Antibody variants against the anti-sigma F factor antagonist

A histidine on a loop, just past two acidic residues, marks this site on the anti-sigma F factor antagonist from Clostridia. Neighbouring helices add a surface rich in small and nonpolar residues. The binder is an antibody Fv, made of VH and VL.

Target sequence: MKFIFDKQGDTLIVHMQGELDHHSSVSFRNALEGMINKTNAKKLLLDFKGVPFMDSSGVGVIIGRYKSISQRGGQVWVTNLSPQVKKVMEVSGLFNIIKVRK

Starting design: VH: QVQLVQSGAEVKKPGASVKVSCKASGYTYDEYGINWVRQAPGQGLEWMGWIIPIGGSTNYAQKVQGRVTMTADTSTSTAYMDLRSLRSDDTAVYYCAREGDNPDGGGMAVWGQGTTVTVSS VL: DIVMTQTPLSLSVTPGQPASISCKSSQSLLTKLGNNRLYWYLQKPGQPPQLLIYKASNRASGVPDRFSGSGSGTDFTLKISRVEAEDVGIYYCMQGYSASNTFGQGTKVEIK

This is the structural model for those sequences.
């Protein structure tokens, strides 16, 4: 799984490529947490355009980053969700804490 | 070493509830999903749901929706499965399981030892 | 829910002979990036299940190379090239594609 970080104002945009499962979740968590700390970002936009699949491991990583950003008074958005990823977020209750953008 | 250790066997009457615990050790607990799987005597495996301890997010199998509550206590690294309004066909061994580590790829690679729950009049 | 169907449900094998188990899903388990979210487990007598194969064809750590998984989409196969006494138990396929996992009915493998 690959990540491209782009900062636009106070928003950290993360373009992801691959499948978000247990194997990729460890590197995803570490890369995100490192970049959030480095940039002191208050807003996180996760771009799922290149992510056709997510499991419960992906849910855990997203919740963890939501808590990290929320402690700074910030917010987390997701965009370009595939039907499979959207369903996982829906059944896990993620849309109660994160928002879909565009 | 990653381990899941479950609470002991339970005998219950119909209409009661049971709460099975699953204590995790040997890893960072919060972000790993814990699955619950049961197996009735002489039957196959039945997935019941998962919980993500960080945030308490859950997803339940349709068959047990409304009767099951899964919780987690991150301070003790312990997950719980609470099954209410017990019926005789809830007699089963209940397992907790976690997704695998390196070199993983998903799947339930770490299992608890199982907890036998017997529901009888 | 995705329904998983195993055949046969019971298999009696002479030691040293091959065994083959079929698993069919009611929906494709193949992701757009070419991964099959299909898993195989072995439950030995008196033990919890153990993971054998992840993502259709990859052996879990410590699993002997006489076990192999194959297939794609809706049709999957687990093969044991030479059955040993320690291979006795019930084999399950499981789908990990949807948010809610489902298992096949199980295939009991016995020594003849």
């Amino acid at each position: 799984m690959k990540f491209i970080f782009d900062k636009q104002g106070d928003t950290l945009i993360v373009h992801m490529q691959g499948e978000l499962d247990h194997h990729s979740s460890v590197s995803f968590r570490n890369a995100l947490e490192g970049m959030i700390n480095k940039t002191n970002a208050k807003k996180l936009l996760l771009d799922f355009k290149g992510v056709p699949f997510m499991d419960s491991s992906g849910v855990g990583v997203i919740i963890g980053r939501y808590k990290s950003i929320s402690q700074r008074g910030g917010q987390v958005w997701v965009t370009n969700l595939s039907p499979q990823v959207k369903k996982v977020m829906e059944v896990s209750g993620l849309f109660n804490i994160i928002k879909v953008r565009k | 070493q990653v381990q899941l250790v479950q609470s002991g066997a339970e005998v219950k009457k119909p209409g009661a509830s049971v709460k099975v615990s699953c204590k995790a050790s040997g890893y960072t607990y919060d972000e790993y999903g814990i699955n619950w799987v049961r197996q009735a005597p002489g039957q196959g495996l039945e997935w019941m749901g998962w919980i993500i301890p960080i945030g308490g997010s859950t997803n339940y199998a349709q068959k047990v929706q409304g009767r099951v509550t899964m919780t987690a206590d991150t301070s003790t690294s312990t997950a719980y499965m609470d099954l209410r309004s017990l019926r005789s066909d809830d007699t089963a061994v209940y397992y907790c399981a976690r997704e695998g580590d390196n070199p993983d790829g998903g799947g339930m690679a770490v299992w608890g030892q199982g907890t036998t729950v017997t529901v009888s009049s | 829910d995705i329904v998983m169907t195993q055949t046969p449900l019971s298999l009696s094998v002479t030691p040293g002979q091959p065994a083959s188990i079929s698993c069919k899903s009611s929906q494709s388990l193949l992701t757009k990036l070419g991964n099959n979210r299909l898993y195989w487990y072995l439950q030995k007598p008196g033990q919890p299940p153990q993971l054998l194969i992840y993502k259709a064809s990859n052996r879990a750590s410590g699993v002997p190379d006489r076990f192999s998984g194959s297939g794609s989409g809706t049709d999957f196969t687990l093969k044991i090239s030479r059955v040993e006494a320690e291979d006795v138990g019930i084999y399950y396929c499981m789908q990990g594609y949807s948010a809610s996992n489902t298992f096949g009915q199980g295939t009991k493998v016995e020594i003849k």

All structures and binding effects here are computed, and only experiments could confirm them. Numbering is sequential along each chain, and binder residues carry the label VH or VL. Each trial is compared with the working design, the best variant so far.

Trial 1. What does R to M at position 37 of VL do? Prediction: a large loss. In CDR-L1, VL R37 forms salt bridges with target E19 and D21 and rests against target F53. Methionine keeps only the phenylalanine contact, suggesting that nonpolar bulk cannot replace the charge pairing.

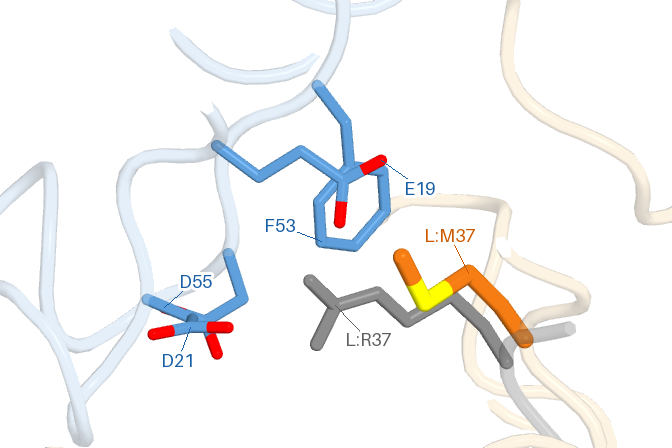
VL R to M at position 37, with the old side chain gray, the new one orange, and target E19, D21, F53 and D55 blue. Each close-up shows one of several predicted models, with close polar atoms joined by dashes; a bond that most other predictions lack is treated as absent in the text.

Trial 2. How does D to N at position 104 of VH fare? Prediction: no real change, so the working design stays. This CDR-H3 aspartate only grazes target H23, and asparagine makes no lasting contact. The charge seems to matter little.

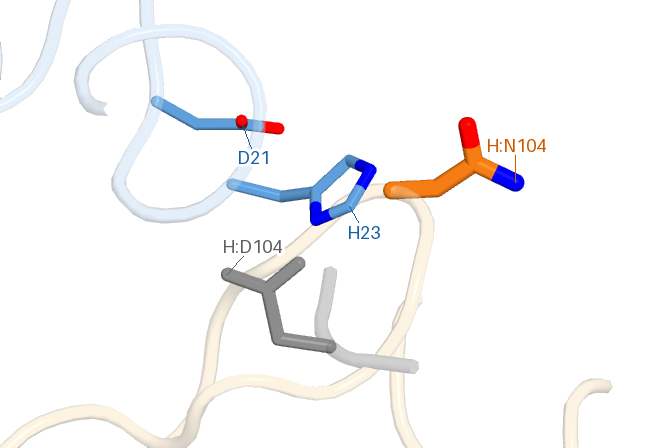
VH D to N at position 104 near target D21 and H23, with the old binder overlaid on the new pose.

Trial 3. What follows from W to D at position 50 of VH? Prediction: the design ranks far worse. The CDR-H2 tryptophan lies against target S56 and S92. With aspartate, the complex cannot be modelled reliably, so the new contacts are unknown. Losing the broad ring plausibly removes an important support.

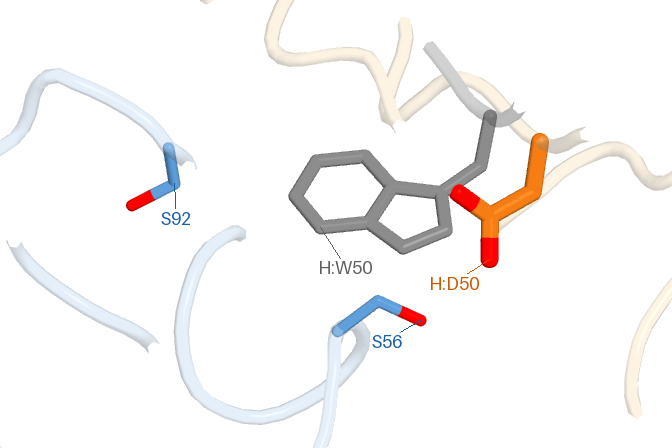
VH W to D at position 50, with target S56 and S92.

Trial 4. What about Y to V at position 97 of VL? Prediction: the mutation is harmful. Both residues hydrogen-bond to target Q84 through the CDR-L3 backbone, but only tyrosine also packs against it. Valine is probably too short to cover the glutamine.

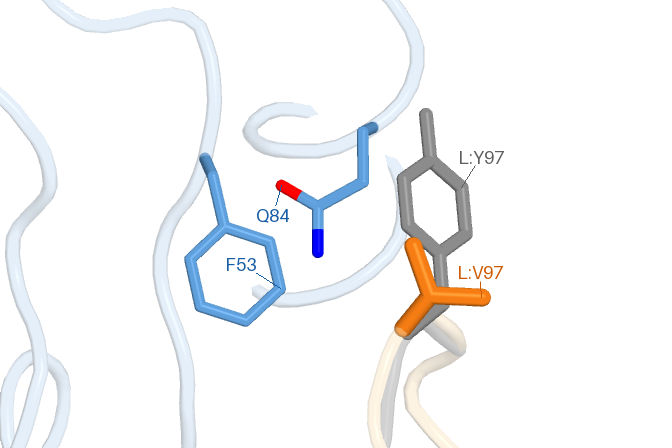
VL Y to V at position 97, with target F53 and Q84.

Trial 5. How does S to I at position 57 of VH compare? Prediction: the design is less likely to bind, by the model. The CDR-H2 serine hydrogen-bonds to the backbone of target S92, whereas isoleucine packs against target I63 and S92. Nearby, VH I54 loses contact with target G60 and gains a backbone hydrogen bond to target K67. The new contacts apparently do not repay those lost.

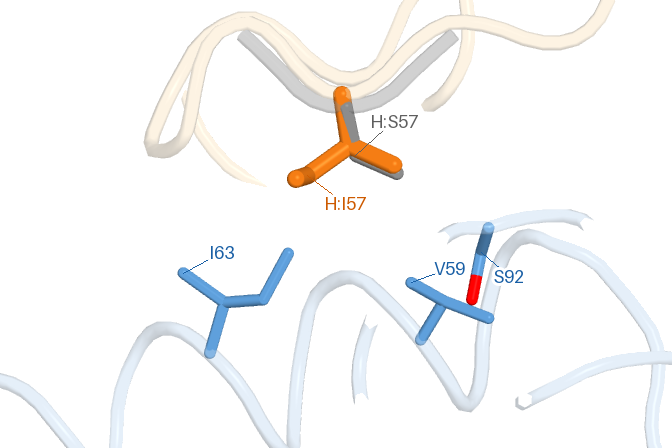
VH S to I at position 57, with target V59, I63 and S92.

Trial 6. What does I to V at position 52 of VH do? Prediction: a gain, and the mutation enters the working design. Valine keeps isoleucine's contacts with target S56 and V59, while VH S57 now packs against target S92. Having one carbon fewer may let CDR-H2 settle more snugly.

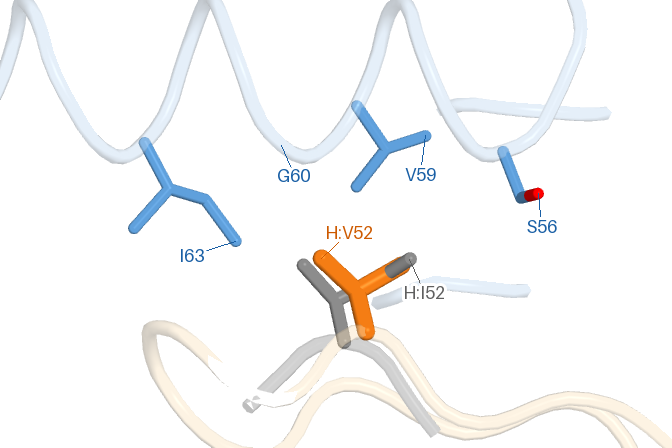
VH I to V at position 52, with target S56, V59, G60 and I63.

Trial 7. What happens with E to P at position 99 of VH? Prediction: it stabilizes the complex and is carried forward. The CDR-H3 glutamate hydrogen-bonds to target S57 and the backbone of target H22, but sits near the negatively charged target D55. Proline gives up those bonds and still rests against the histidine. Relief from charge repulsion probably outweighs the loss.

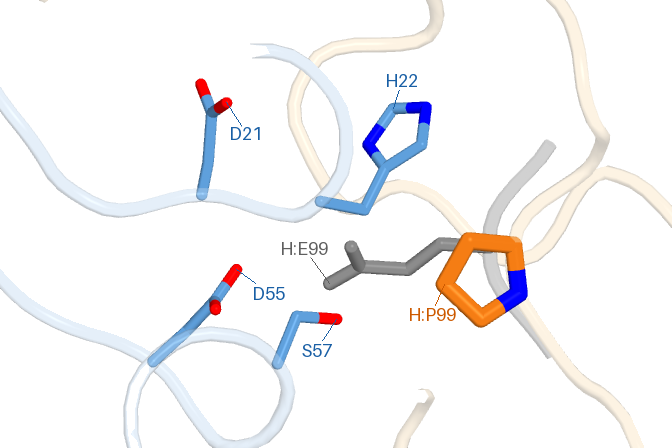
VH E to P at position 99, with target D21, H22, D55 and S57.

Trial 8. How does D to G at position 104 of VH fare? Prediction: it ranks about the same and is not kept. Aspartate brushes target H22, and glycine brushes target D21. This side chain again appears to contribute little.

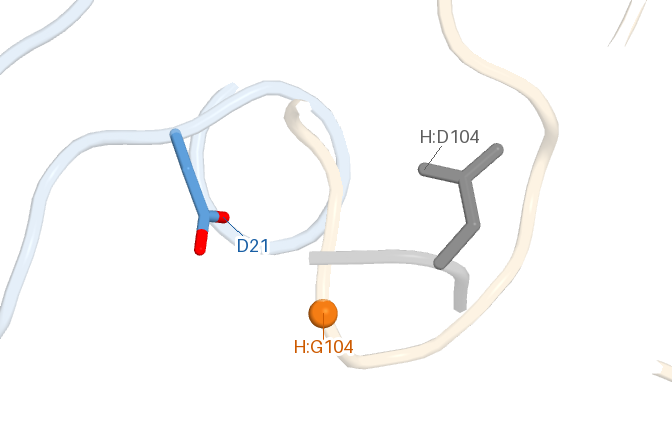
VH D to G at position 104 near target D21, with the old binder overlaid on the new pose.

Trial 9. What about K to S at position 32 of VL? Prediction: the mutation is harmless, though it is not adopted. Lysine leans on target P52, which serine hardly reaches. That contact seems dispensable.

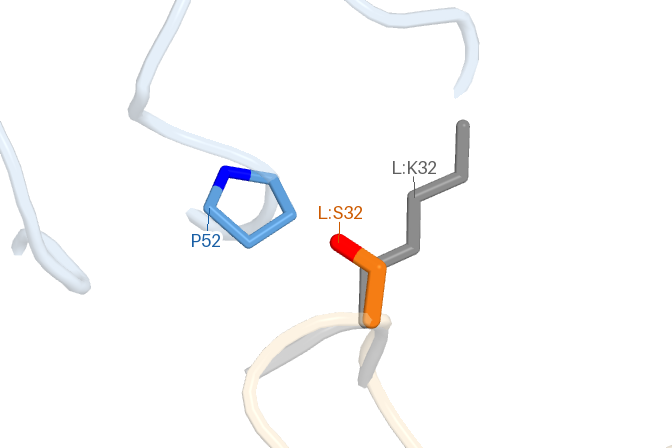
VL K to S at position 32, with target P52.

Trial 10. What follows from V to S at position 52 of VH? Prediction: it strongly destabilizes the complex. Valine's packing against target S56 and V59 gives way to a faint touch on target G60. VH W50 trades target S92 for V59, and VH E31 loses target G60. A small polar side chain probably underfills this nonpolar spot and unsettles its neighbours.

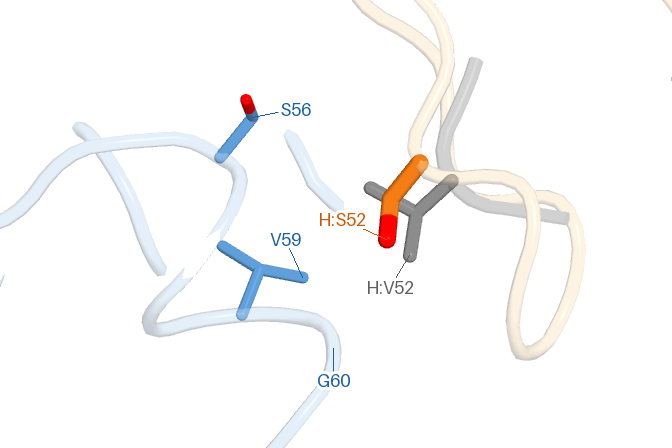
VH V to S at position 52, with target S56, V59 and G60.

Trial 11. How does L to Y at position 33 of VL compare? Prediction: neither gain nor loss, so leucine stays. Tyrosine retains leucine's contacts with target G18, E19 and P52, and also reaches target G50, hydrogen-bonding to its backbone. The contacts do not explain why this brings no benefit.

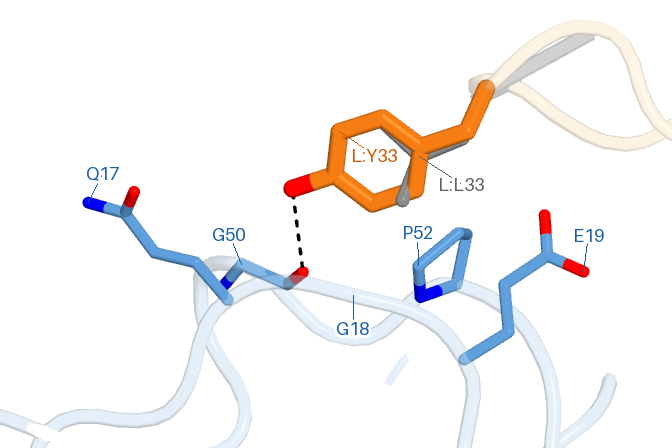
VL L to Y at position 33, with target Q17, G18, E19, G50 and P52.

Trial 12. What does R to G at position 37 of VL do? Prediction: the design is far less likely to bind, by the model. Glycine loses arginine's hold on target E19, D21 and F53. VL T31 and L33 also shed some packing, although the threonine picks up target P52. VL K55 takes over the salt bridges to the acidic pair, apparently without making up the difference.

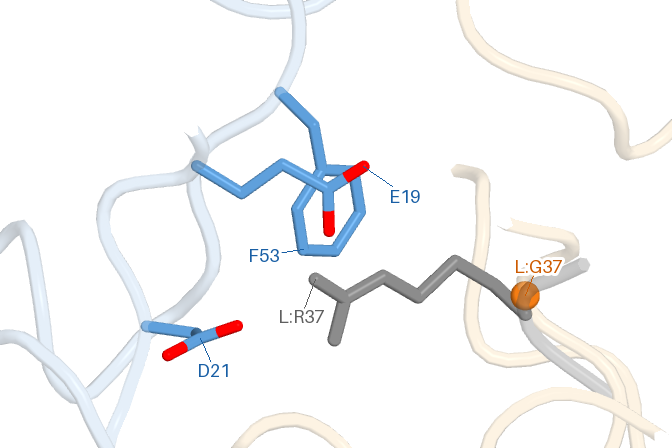
VL R to G at position 37, with target E19, D21 and F53.

Trial 13. And R to V at position 37 of VL? Prediction: the design ranks worse. Valine keeps only the contact with target F53, while VL K55 again pairs with target E19 and D21. Having both features may soften the loss, since the methionine variant lacks the substitute salt bridges and the glycine variant lacks the packing.

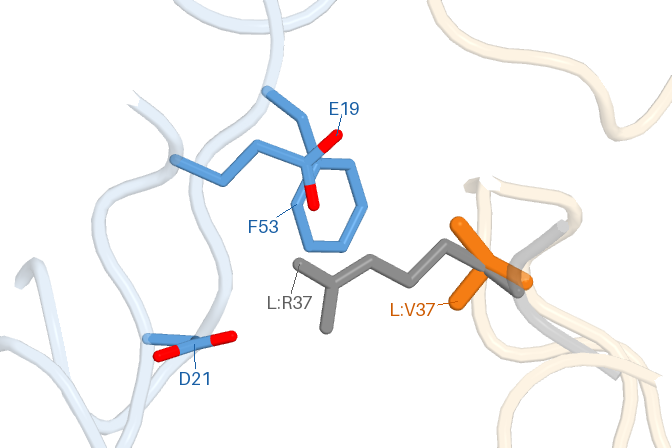
VL R to V at position 37, with target E19, D21 and F53.

Trial 14. What happens with L to V at position 33 of VL? Prediction: the effect is neutral, and the working design is unchanged. Valine lets go of target G18 but still meets target E19 and P52. Those contacts, shared by leucine and tyrosine, may be enough here.

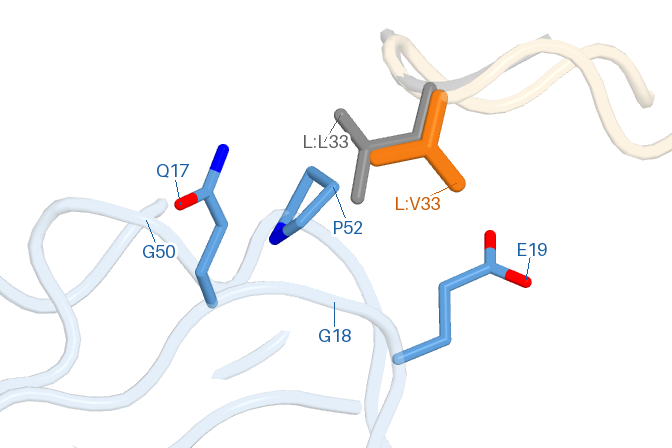
VL L to V at position 33, with target Q17, G18, E19, G50 and P52.

Trial 15. How does G to A at position 33 of VH fare? Prediction: it ranks about level, so glycine stays. This CDR-H1 glycine skims target S56 and S57, and alanine skims only the former. VL Y97 gains contact with target F53 while VH V52 loses target S56, changes that may offset each other.

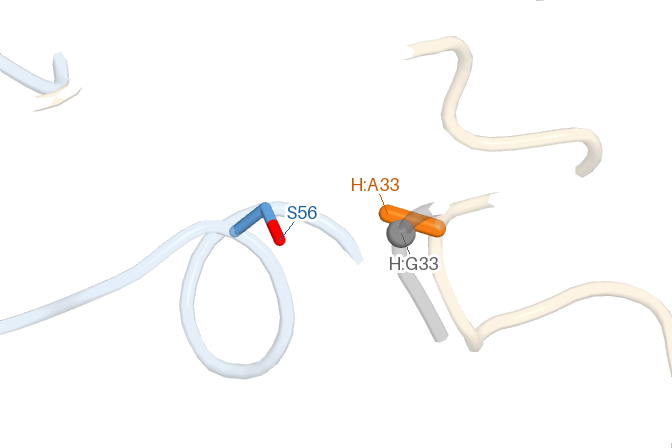
VH G to A at position 33, with target S56.

Trial 16. What about Y to N at position 29 of VH? Prediction: the mutation is helpful and joins the working design. Tyrosine packs against and hydrogen-bonds to target R29, whereas asparagine has no stable target contact. However, VH E31 now reaches target V61, and the backbone of VH G33 hydrogen-bonds to target S57. Removing the ring may let CDR-H1 seat better along that helix.

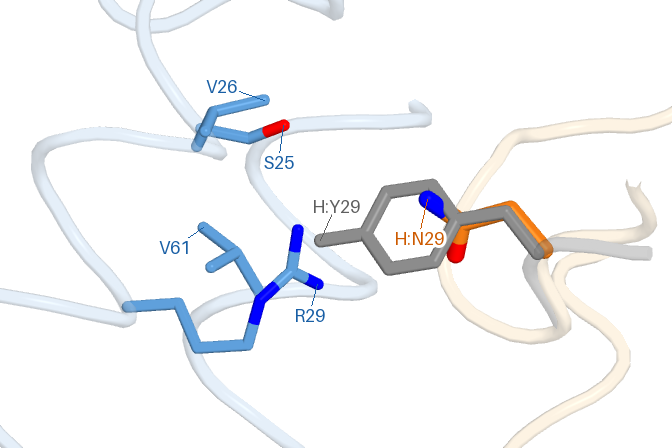
VH Y to N at position 29, with target S25, V26, R29 and V61.

Trial 17. What does K to R at position 32 of VL do? Prediction: no appreciable change, so lysine stays. Arginine keeps the contact with target P52 and adds a hydrogen bond to the backbone of target K49. Together with the serine result, this suggests a tolerant position.

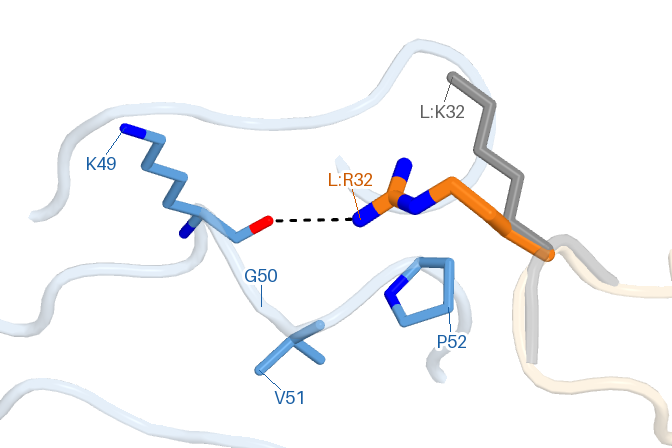
VL K to R at position 32, with target K49, G50, V51 and P52.

The best design carries three VH mutations: Y to N at position 29, I to V at position 52 and E to P at position 99. It ranks far better than the start, and its interface is predicted with confidence.

Final design: VH: QVQLVQSGAEVKKPGASVKVSCKASGYTNDEYGINWVRQAPGQGLEWMGWIVPIGGSTNYAQKVQGRVTMTADTSTSTAYMDLRSLRSDDTAVYYCARPGDNPDGGGMAVWGQGTTVTVSS VL: DIVMTQTPLSLSVTPGQPASISCKSSQSLLTKLGNNRLYWYLQKPGQPPQLLIYKASNRASGVPDRFSGSGSGTDFTLKISRVEAEDVGIYYCMQGYSASNTFGQGTKVEIK

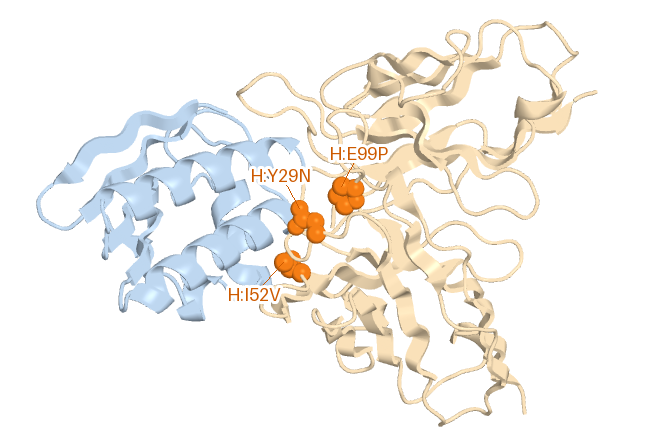
The whole final complex, with the target pale blue, the binder pale orange and the side chains that differ from the start as orange spheres.

Against this target, the predictions favor arginine at VL 37, where one side chain pairs with target E19 and D21 and packs against target F53. Along the helices, they favor tryptophan at VH 50, a compact nonpolar valine at VH 52, a hydrogen-bonding serine at VH 57 and tyrosine at VL 97. Proline suits VH 99, beside target H22, and asparagine is preferred to tyrosine at VH 29. VH E31 forms modelled salt bridges with target R29 and R65, though no trial tests their worth.

VH 33, VH 104, VL 32 and VL 33 tolerate the mutations tried, without predicted benefit. The predictions argue against negative charge near target D55, an uncharged residue at VL 37, nonpolar bulk at VH 57, and small polar side chains at VH 50 or VH 52.